The target is a beta-hydroxyacyl-ACP dehydratase from Hyphomicrobiales, an enzyme of bacterial fatty acid synthesis. The site spans a helix near its N-terminus, the end of a second helix and the neighboring loops. The binder is a nanobody, numbered sequentially along its chain.

Target sequence: MNRTELLKLLPYGDAFLWIDRCFDIEPGRSIRAEMHYQSGHPILDAHFARGSKFVPGCLIVEQVCQAALALALSQTASKVTYLLGRVEARFEKMVPLSSTILCEVTIKPSATGVIVISGVSSVTGLGQIAKVKAVASPITGIAW

Starting nanobody: EVQLVESGGGLVQAGGSLRLSCVASGITFSGDIMAWYRQPPGNERDWVATIIDDSTMYADSVKGRFTVSRDNAKNTLYLQMNSLEPEDTATYYCWDKDNNIWGQGTLVTVSS

Predicted structure:
């Protein structure tokens, strides 16, 4: 699934889509997603005003959550979307700009419709750089 | 207004094949995201397949047996169903995400 397809599936505009592509999609279970965090991007360059440039930790979390939403929405009628209730993240390594981050995301549904999101993010040559755990609740009646 | 009409349902023996069609019409038809759902007798409506441009996704129960495709020139969504099993017996519905519109359904019955 490429960026054009993701923009149709997800509620985000192009400037806030932190996924270039998704692949290895196992509906209801798991997804892989990649994003290249290119130096020169206005948001990324502004993260640190001076010195070395790194991928913001909050965007690493956002990439995981956007992948989880893509996985959930790929098989769900438009009557349901998800809101984050809880996020935990462990940042294990700093990631320089012009890096590609791969996240491997799984979801576990519950009887109440809440999903538990688990993400592991990595960079070739650095290995694992972060772990993310989140809980999202379904809601209805929101147009997007 | 968008209207969706499914066709191609019927009775088929186990191991057989069917091709379902969903013809879309309307002034505001987008067709960006289309899906197939099915409702087995006495059960809830289950997701079968989604198509977004060239990307396709399938429920585990139909993966490798069913193929979703579309012909944009004809505003038609297809579901090719191969190696049919009695568990595939259901009313099949197409869905247009942008307009949140369902078709009336087409019944597929798979006999043993």
């Amino acid at each position: 699934m490429n960026r054009t397809e993701l923009l149709k599936l997800l509620p985000y505009g192009d400037a806030f889509l932190w996924i270039d592509r998704c692949f290895d999609i196992e509906p209801g279970r798991s997804i892989r997603a990649e994003m290249h965090y290119q130096s020169g991007h206005p948001i990324l360059d502004a993260h640190f005003a001076r010195g070395s440039k790194f991928v913001p930790g909050c965007l690493i979390v956002e990439q995981v959550c956007q992948a989880a939403l893509a996985l959930a929405l790929s098989q769900t009628a438009s009557k349901v979307t998800y809101l984050l209730g809880r996020v935990e993240a462990r940042f294990e390594k700093m990631v320089p700009l012009s890096s590609t981050i791969l996240c491997e995301v799984t979801i576990k549904p519950s009887a109440t419709g809440v999903i538990v999101i688990s993400g592991v993010s990595s960079v070739t040559g650095l290995g694992q750089i972060a772990k993310v755990k989140a809980v999202a609740s379904p809601i209805t009646g929101i147009a997007w | 207004e968008v209207q969706l009409v499914e066709s191609g349902g019927g009775l088929v023996q186990a191991g057989g094949s069917l091709r379902l069609s969903c013809v879309a019409s309307g002034i505001t038809f987008s067709g960006d995201i289309m899906a197939w759902y099915r409702q087995p007798p006495g059960n809830e409506r289950d997701w079968v397949a989604t198509i977004i441009d060239d990307s396709t996704m399938y429920a585990d129960s139909v993966k490798g047996r069913f193929t979703v495709s579309r012909d944009n020139a004809k505003n038609t969504l297809y579901l090719q169903m191969n190696s049919l099993e009695p568990e595939d017996t259901a009313t099949y519905y197409c869905w247009d995400k942008d307009n949140n519109i369902w078709g009336q359904g087409t019944l597929v019955t798979v006999s043993s």

All structures and changes in binding described here are computed predictions, with no measurement behind them. Each design is compared with the parent sequence, the best one so far.

At the start, the nanobody's CDR1 and CDR2 meet target Glu5, Lys8 and Leu9 on the first helix. Its Tyr37, Thr50, Trp95 and Trp102 engage the target's stretch from Ser74 to Ser78.

The first design combines D53W and D54N in CDR2. Asp53 forms a salt bridge with target Lys8 but lies close to the like-charged Glu5, while Asp54 hydrogen-bonds to Glu5 through its backbone. The predicted effect is strongly negative, and no reliable binding pose emerges. Tryptophan may be too bulky here, though the two edits cannot be separated.

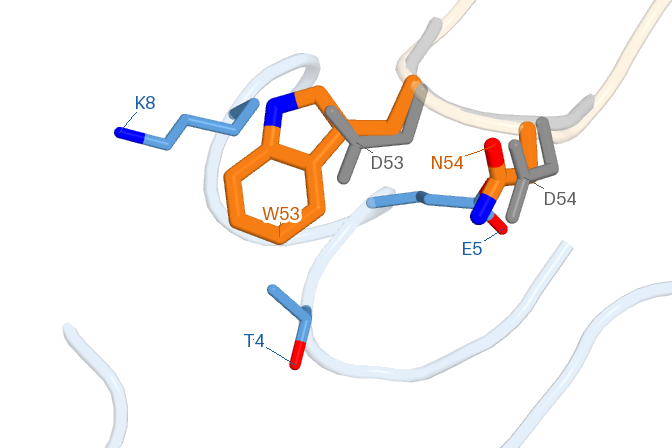
D53W and D54N beside target Thr4, Glu5 and Lys8, with old side chains gray, new ones orange and target residues blue. Dashes in these pictures mark polar contacts in a single prediction; the text counts only contacts that most of the models share.

Next come I33E in CDR1 and Y58F in CDR2. Ile33 rests against target Lys8 and Leu9, and Tyr58 only grazes Pro27. The pair is predicted to be severely damaging, leaving no convincing complex. A carboxylate against greasy Leu9 is a plausible cause, but the lost tyrosine hydroxyl could also matter.

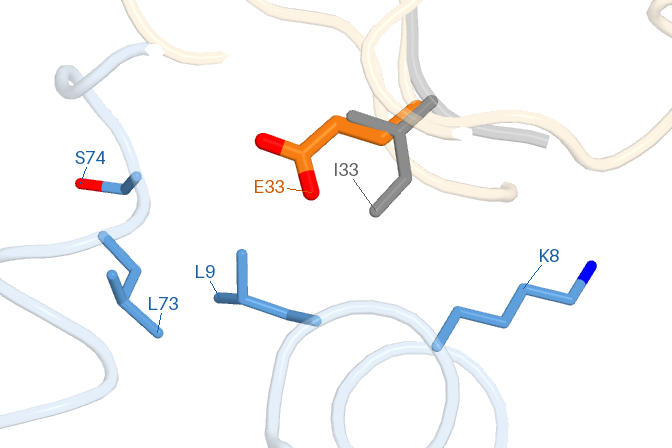
I33E, overlaid on the parent's pose, with target Lys8, Leu9, Leu73 and Ser74.

K97R changes a CDR3 lysine that makes only glancing contact with target Leu9, Ser78 and Trp144. It is predicted to strengthen binding and joins the parent sequence. Arg97 lies against Leu9 and hydrogen-bonds to the backbone of Lys8 and Leu9, while binder Asp98 gains a salt bridge with target Lys79. Arginine's branched tip offers several hydrogen-bond donors, which probably outweighs having Lys79's positive charge nearby.

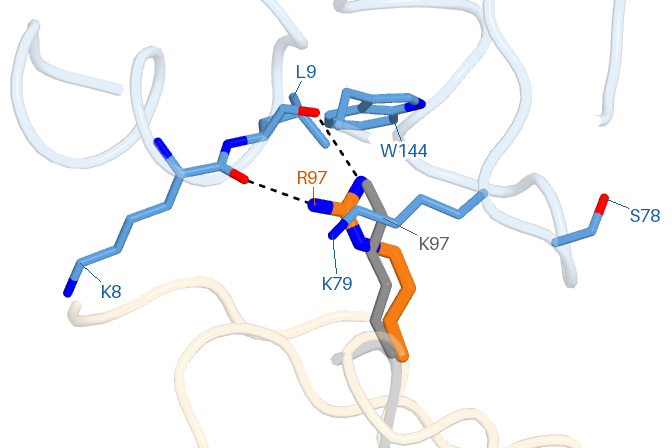
K97R with target Lys8, Leu9, Ser78, Lys79 and Trp144.

S55D replaces a CDR2 serine that touches target Met1 and hydrogen-bonds to Glu5 through both backbone and side chain. The result is a large predicted loss, with no dependable pose. Aspartate likely fails because it swaps a hydrogen-bond donor for a charge that repels Glu5.

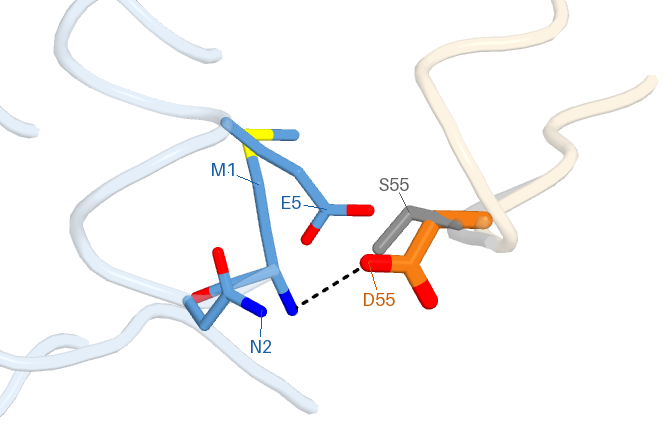
S55D near target Met1, Asn2 and Glu5.

Another design pairs I33L with D98S, altering the isoleucine on target Leu9 and the aspartate bridged to Lys79. Together they are predicted to be tolerated, without improving on the parent sequence. Leu33 only brushes Leu9, Leu73 and Ser74, Ser98 has no lasting contact, and binder Asp32 loses its salt bridge to Lys8. New packing between binder Ile52 and Lys8 may compensate, or those salt bridges may contribute little.

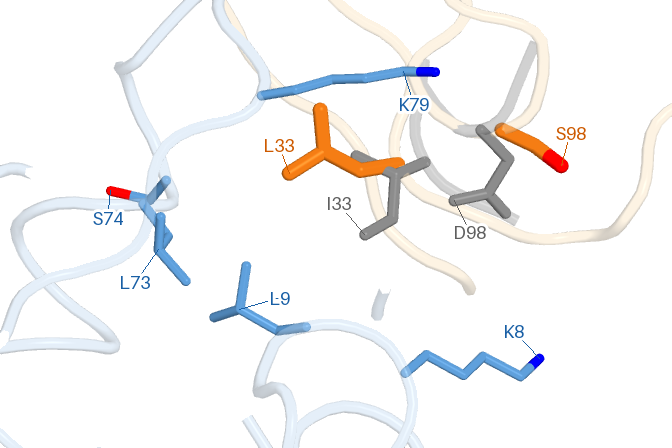
I33L and D98S with target Lys8, Leu9, Leu73, Ser74 and Lys79.

D54E lengthens a residue whose link to target Glu5 is a backbone hydrogen bond. Predicted binding is essentially unchanged, and the edit is set aside. Glu54 keeps the same bond, as expected for a contact that does not use the side chain.

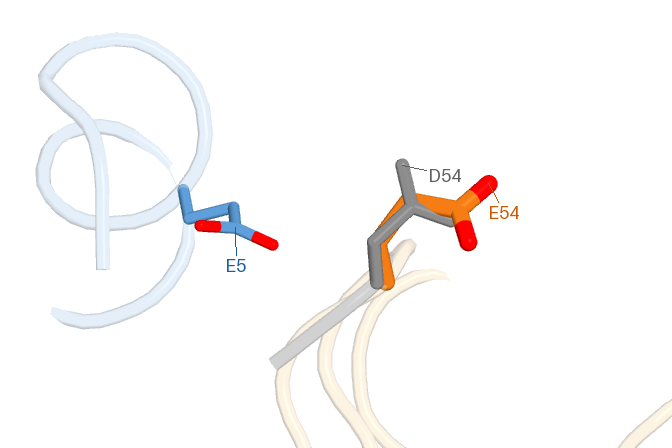
D54E beside target Glu5.

D53G and S55T arrive together, changing the aspartate between target Glu5 and Lys8 and the serine bonded to Glu5. This is a predicted gain, and both edits carry forward. Thr55 preserves serine's contacts, Gly53 hardly reaches Glu5, and binder Met57 picks up target Pro27. Relieving repulsion from Glu5 may be worth more than the lost salt bridge to Lys8, although threonine could share the credit.

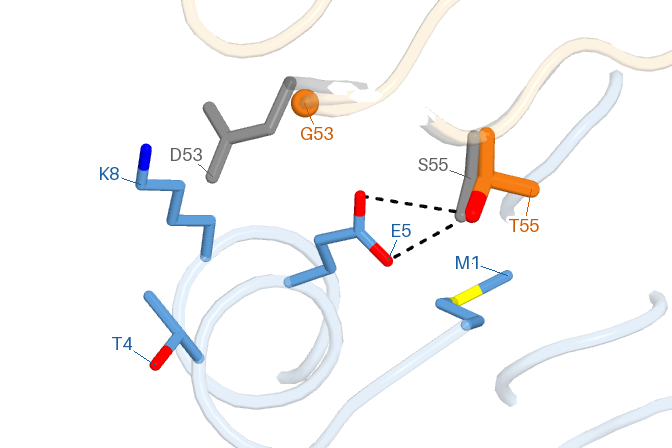
S55T and D53G with target Met1, Thr4, Glu5 and Lys8.

In CDR3, N100L replaces an asparagine that just skims target Ala77. It is predicted to weaken binding. Leu100 packs against Lys79, but Met57 loses its contact with Pro27. Leucine may be a poor match for this charged edge of the site, though the contacts give no clear explanation.

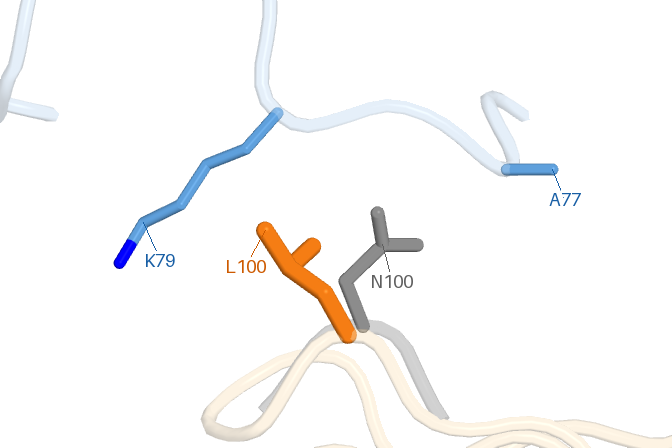
N100L with target Ala77 and Lys79.

The next design carries T55N and R97Q. Thr55 hydrogen-bonds to target Glu5, and Arg97 bonds to the backbone of Lys8 and Leu9 while now lying against Leu9, Lys79 and Trp144. The predicted loss is large, and the nanobody finds no settled pose. Both replacements are polar, but they may lack the geometry to reproduce those bonds. Either could be responsible.

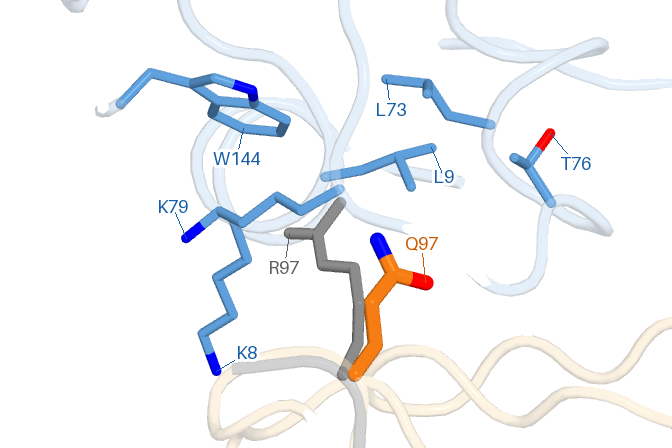
R97Q, overlaid on the parent's pose, with target Lys8, Leu9, Leu73, Thr76, Lys79 and Trp144.

D32N and G53E alter the CDR1 aspartate that forms a salt bridge with target Lys8 and the glycine at the fringe of Glu5. The predicted effect is negative. Asn32 makes no steady contact, while Glu53 takes over the salt bridge and packs against Glu5 and Lys8. Binder Gly31 and Tyr37 also gain hydrogen bonds, so added contacts are no guarantee of improvement. The cost may come from returning an acid to Glu5's side, from losing Asp32, or both.

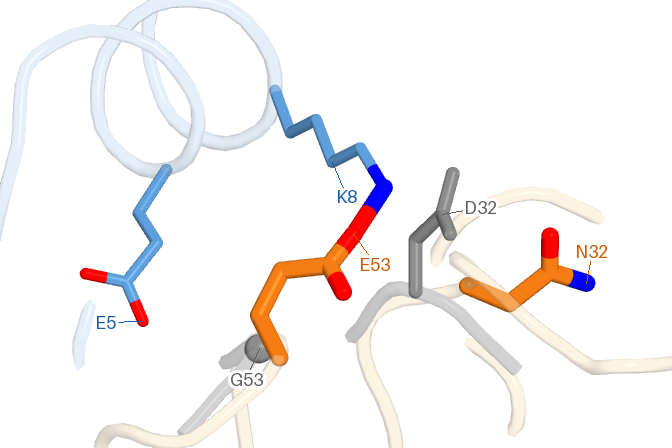
G53E and D32N with target Glu5 and Lys8.

T50Q changes a CDR2 threonine that hydrogen-bonds to the backbone of target Ser74. It is predicted to be highly damaging. Gln50 still makes that bond, so the contacts do not explain the drop. A longer, more flexible side chain may simply fit this spot poorly.

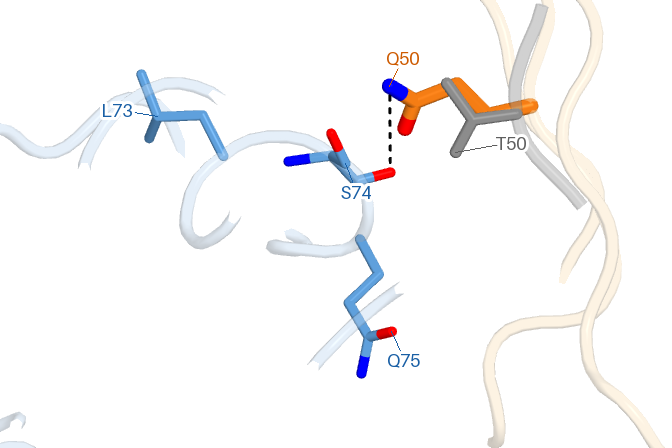
T50Q with target Leu73, Ser74 and Gln75.

R97I edits only the arginine bonded to the backbone of target Lys8 and Leu9. It is predicted to weaken binding sharply, and no credible pose remains. Isoleucine is shorter and its side chain cannot donate hydrogen bonds, which suggests that hydrophobic contact alone is not enough here.

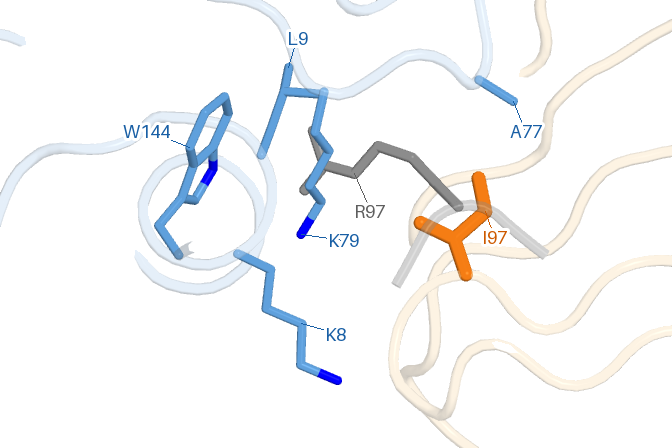
R97I with target Lys8, Leu9, Ala77, Lys79 and Trp144.

M57S comes with D98N. Met57 lies across target Ile25, Pro27 and Ser74, whereas Asp98 has only slight contact with Lys79 in the current parent. A heavy predicted loss follows, without a trustworthy pose. Since position 98 accepted serine in an earlier pair, the likelier cause is that Ser57 is too small and polar to cover methionine's hydrophobic patch.

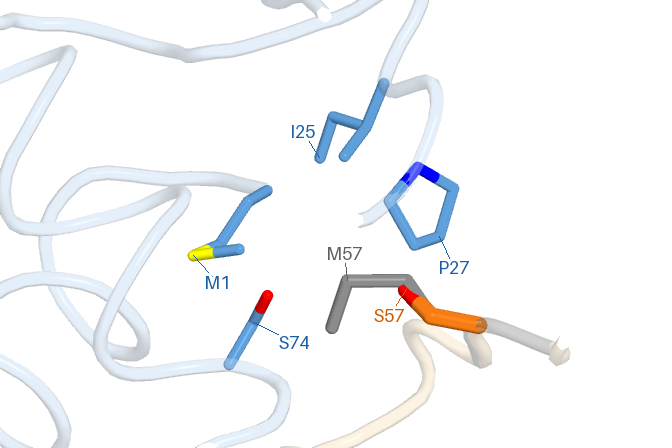
M57S, overlaid on the parent's pose, with target Met1, Ile25, Pro27 and Ser74.

D54K reverses the charge of the residue whose backbone bonds to target Glu5. The edit is predicted to be neutral and is not kept. Lys54 retains the backbone bond and forms no salt bridge with Glu5. With either charge accepted, this side chain seems to play little part in the interface.

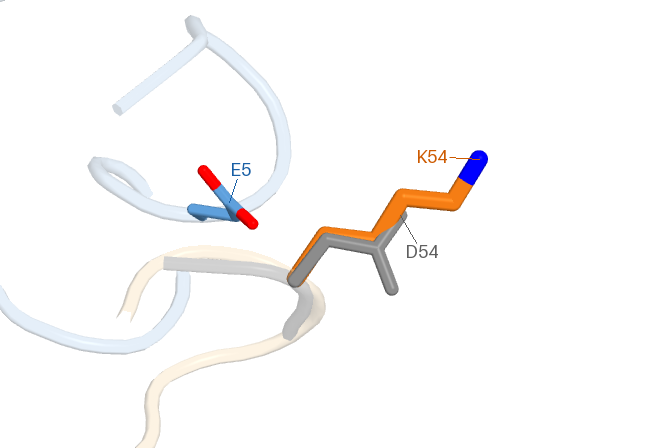
D54K beside target Glu5.

G53I and D54E change the glycine that scarcely meets target Glu5 and its backbone-bonded neighbor. The combination is predicted to be advantageous and becomes the parent sequence. Ile53 packs against Thr4 and Glu5, Glu54 keeps the backbone bond, and binder Ile52 regains a contact with Met1. D54E alone made little difference on an earlier parent, so the gain probably comes from isoleucine covering the helix surface without adding a charge.

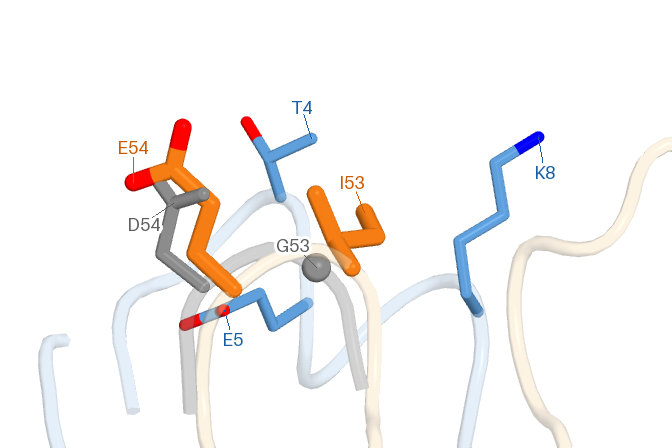
G53I and D54E with target Thr4, Glu5 and Lys8.

That design is the best of the run, differing from the start by D53I, D54E, S55T and K97R. Its predicted binding is much stronger than the starting nanobody's, although confidence in the modelled interface is only moderate.

Final nanobody: EVQLVESGGGLVQAGGSLRLSCVASGITFSGDIMAWYRQPPGNERDWVATIIIETTMYADSVKGRFTVSRDNAKNTLYLQMNSLEPEDTATYYCWDRDNNIWGQGTLVTVSS

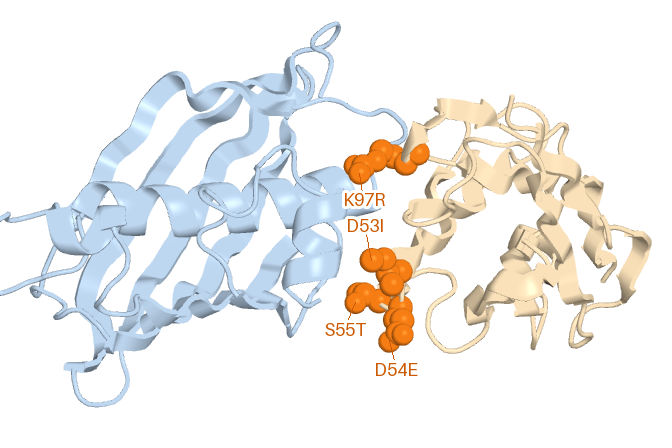
The whole final complex, with the target pale blue, the binder pale orange and side chains that differ from the start as orange spheres.

Along this target's first helix, the predictions favor arginine at binder position 97 to reach the backbone of Lys8 and Leu9, a small hydroxyl side chain at 55 to bond with Glu5, and a medium-sized, uncharged one such as isoleucine at 53. Position 54 works through its backbone and accepts either charge. The favored designs also keep a hydrophobic residue at 33 near Leu9, Asp32 by Lys8, compact Thr50 at Ser74, and Met57 over Ile25 and Pro27. Binder Tyr37, Trp47, Ile52, Trp95 and Trp102 supply further contacts, and Asp60 and Lys63 pair with target Arg29 and Glu26, but none of these was varied.

The predictions argue against an acid at 55, isoleucine at 97, glutamine at 50 and leucine at 100. Less firmly, because the evidence comes from paired edits, they also disfavor an acid or a very bulky residue at 53, an acid at 33, and a small polar residue at 57.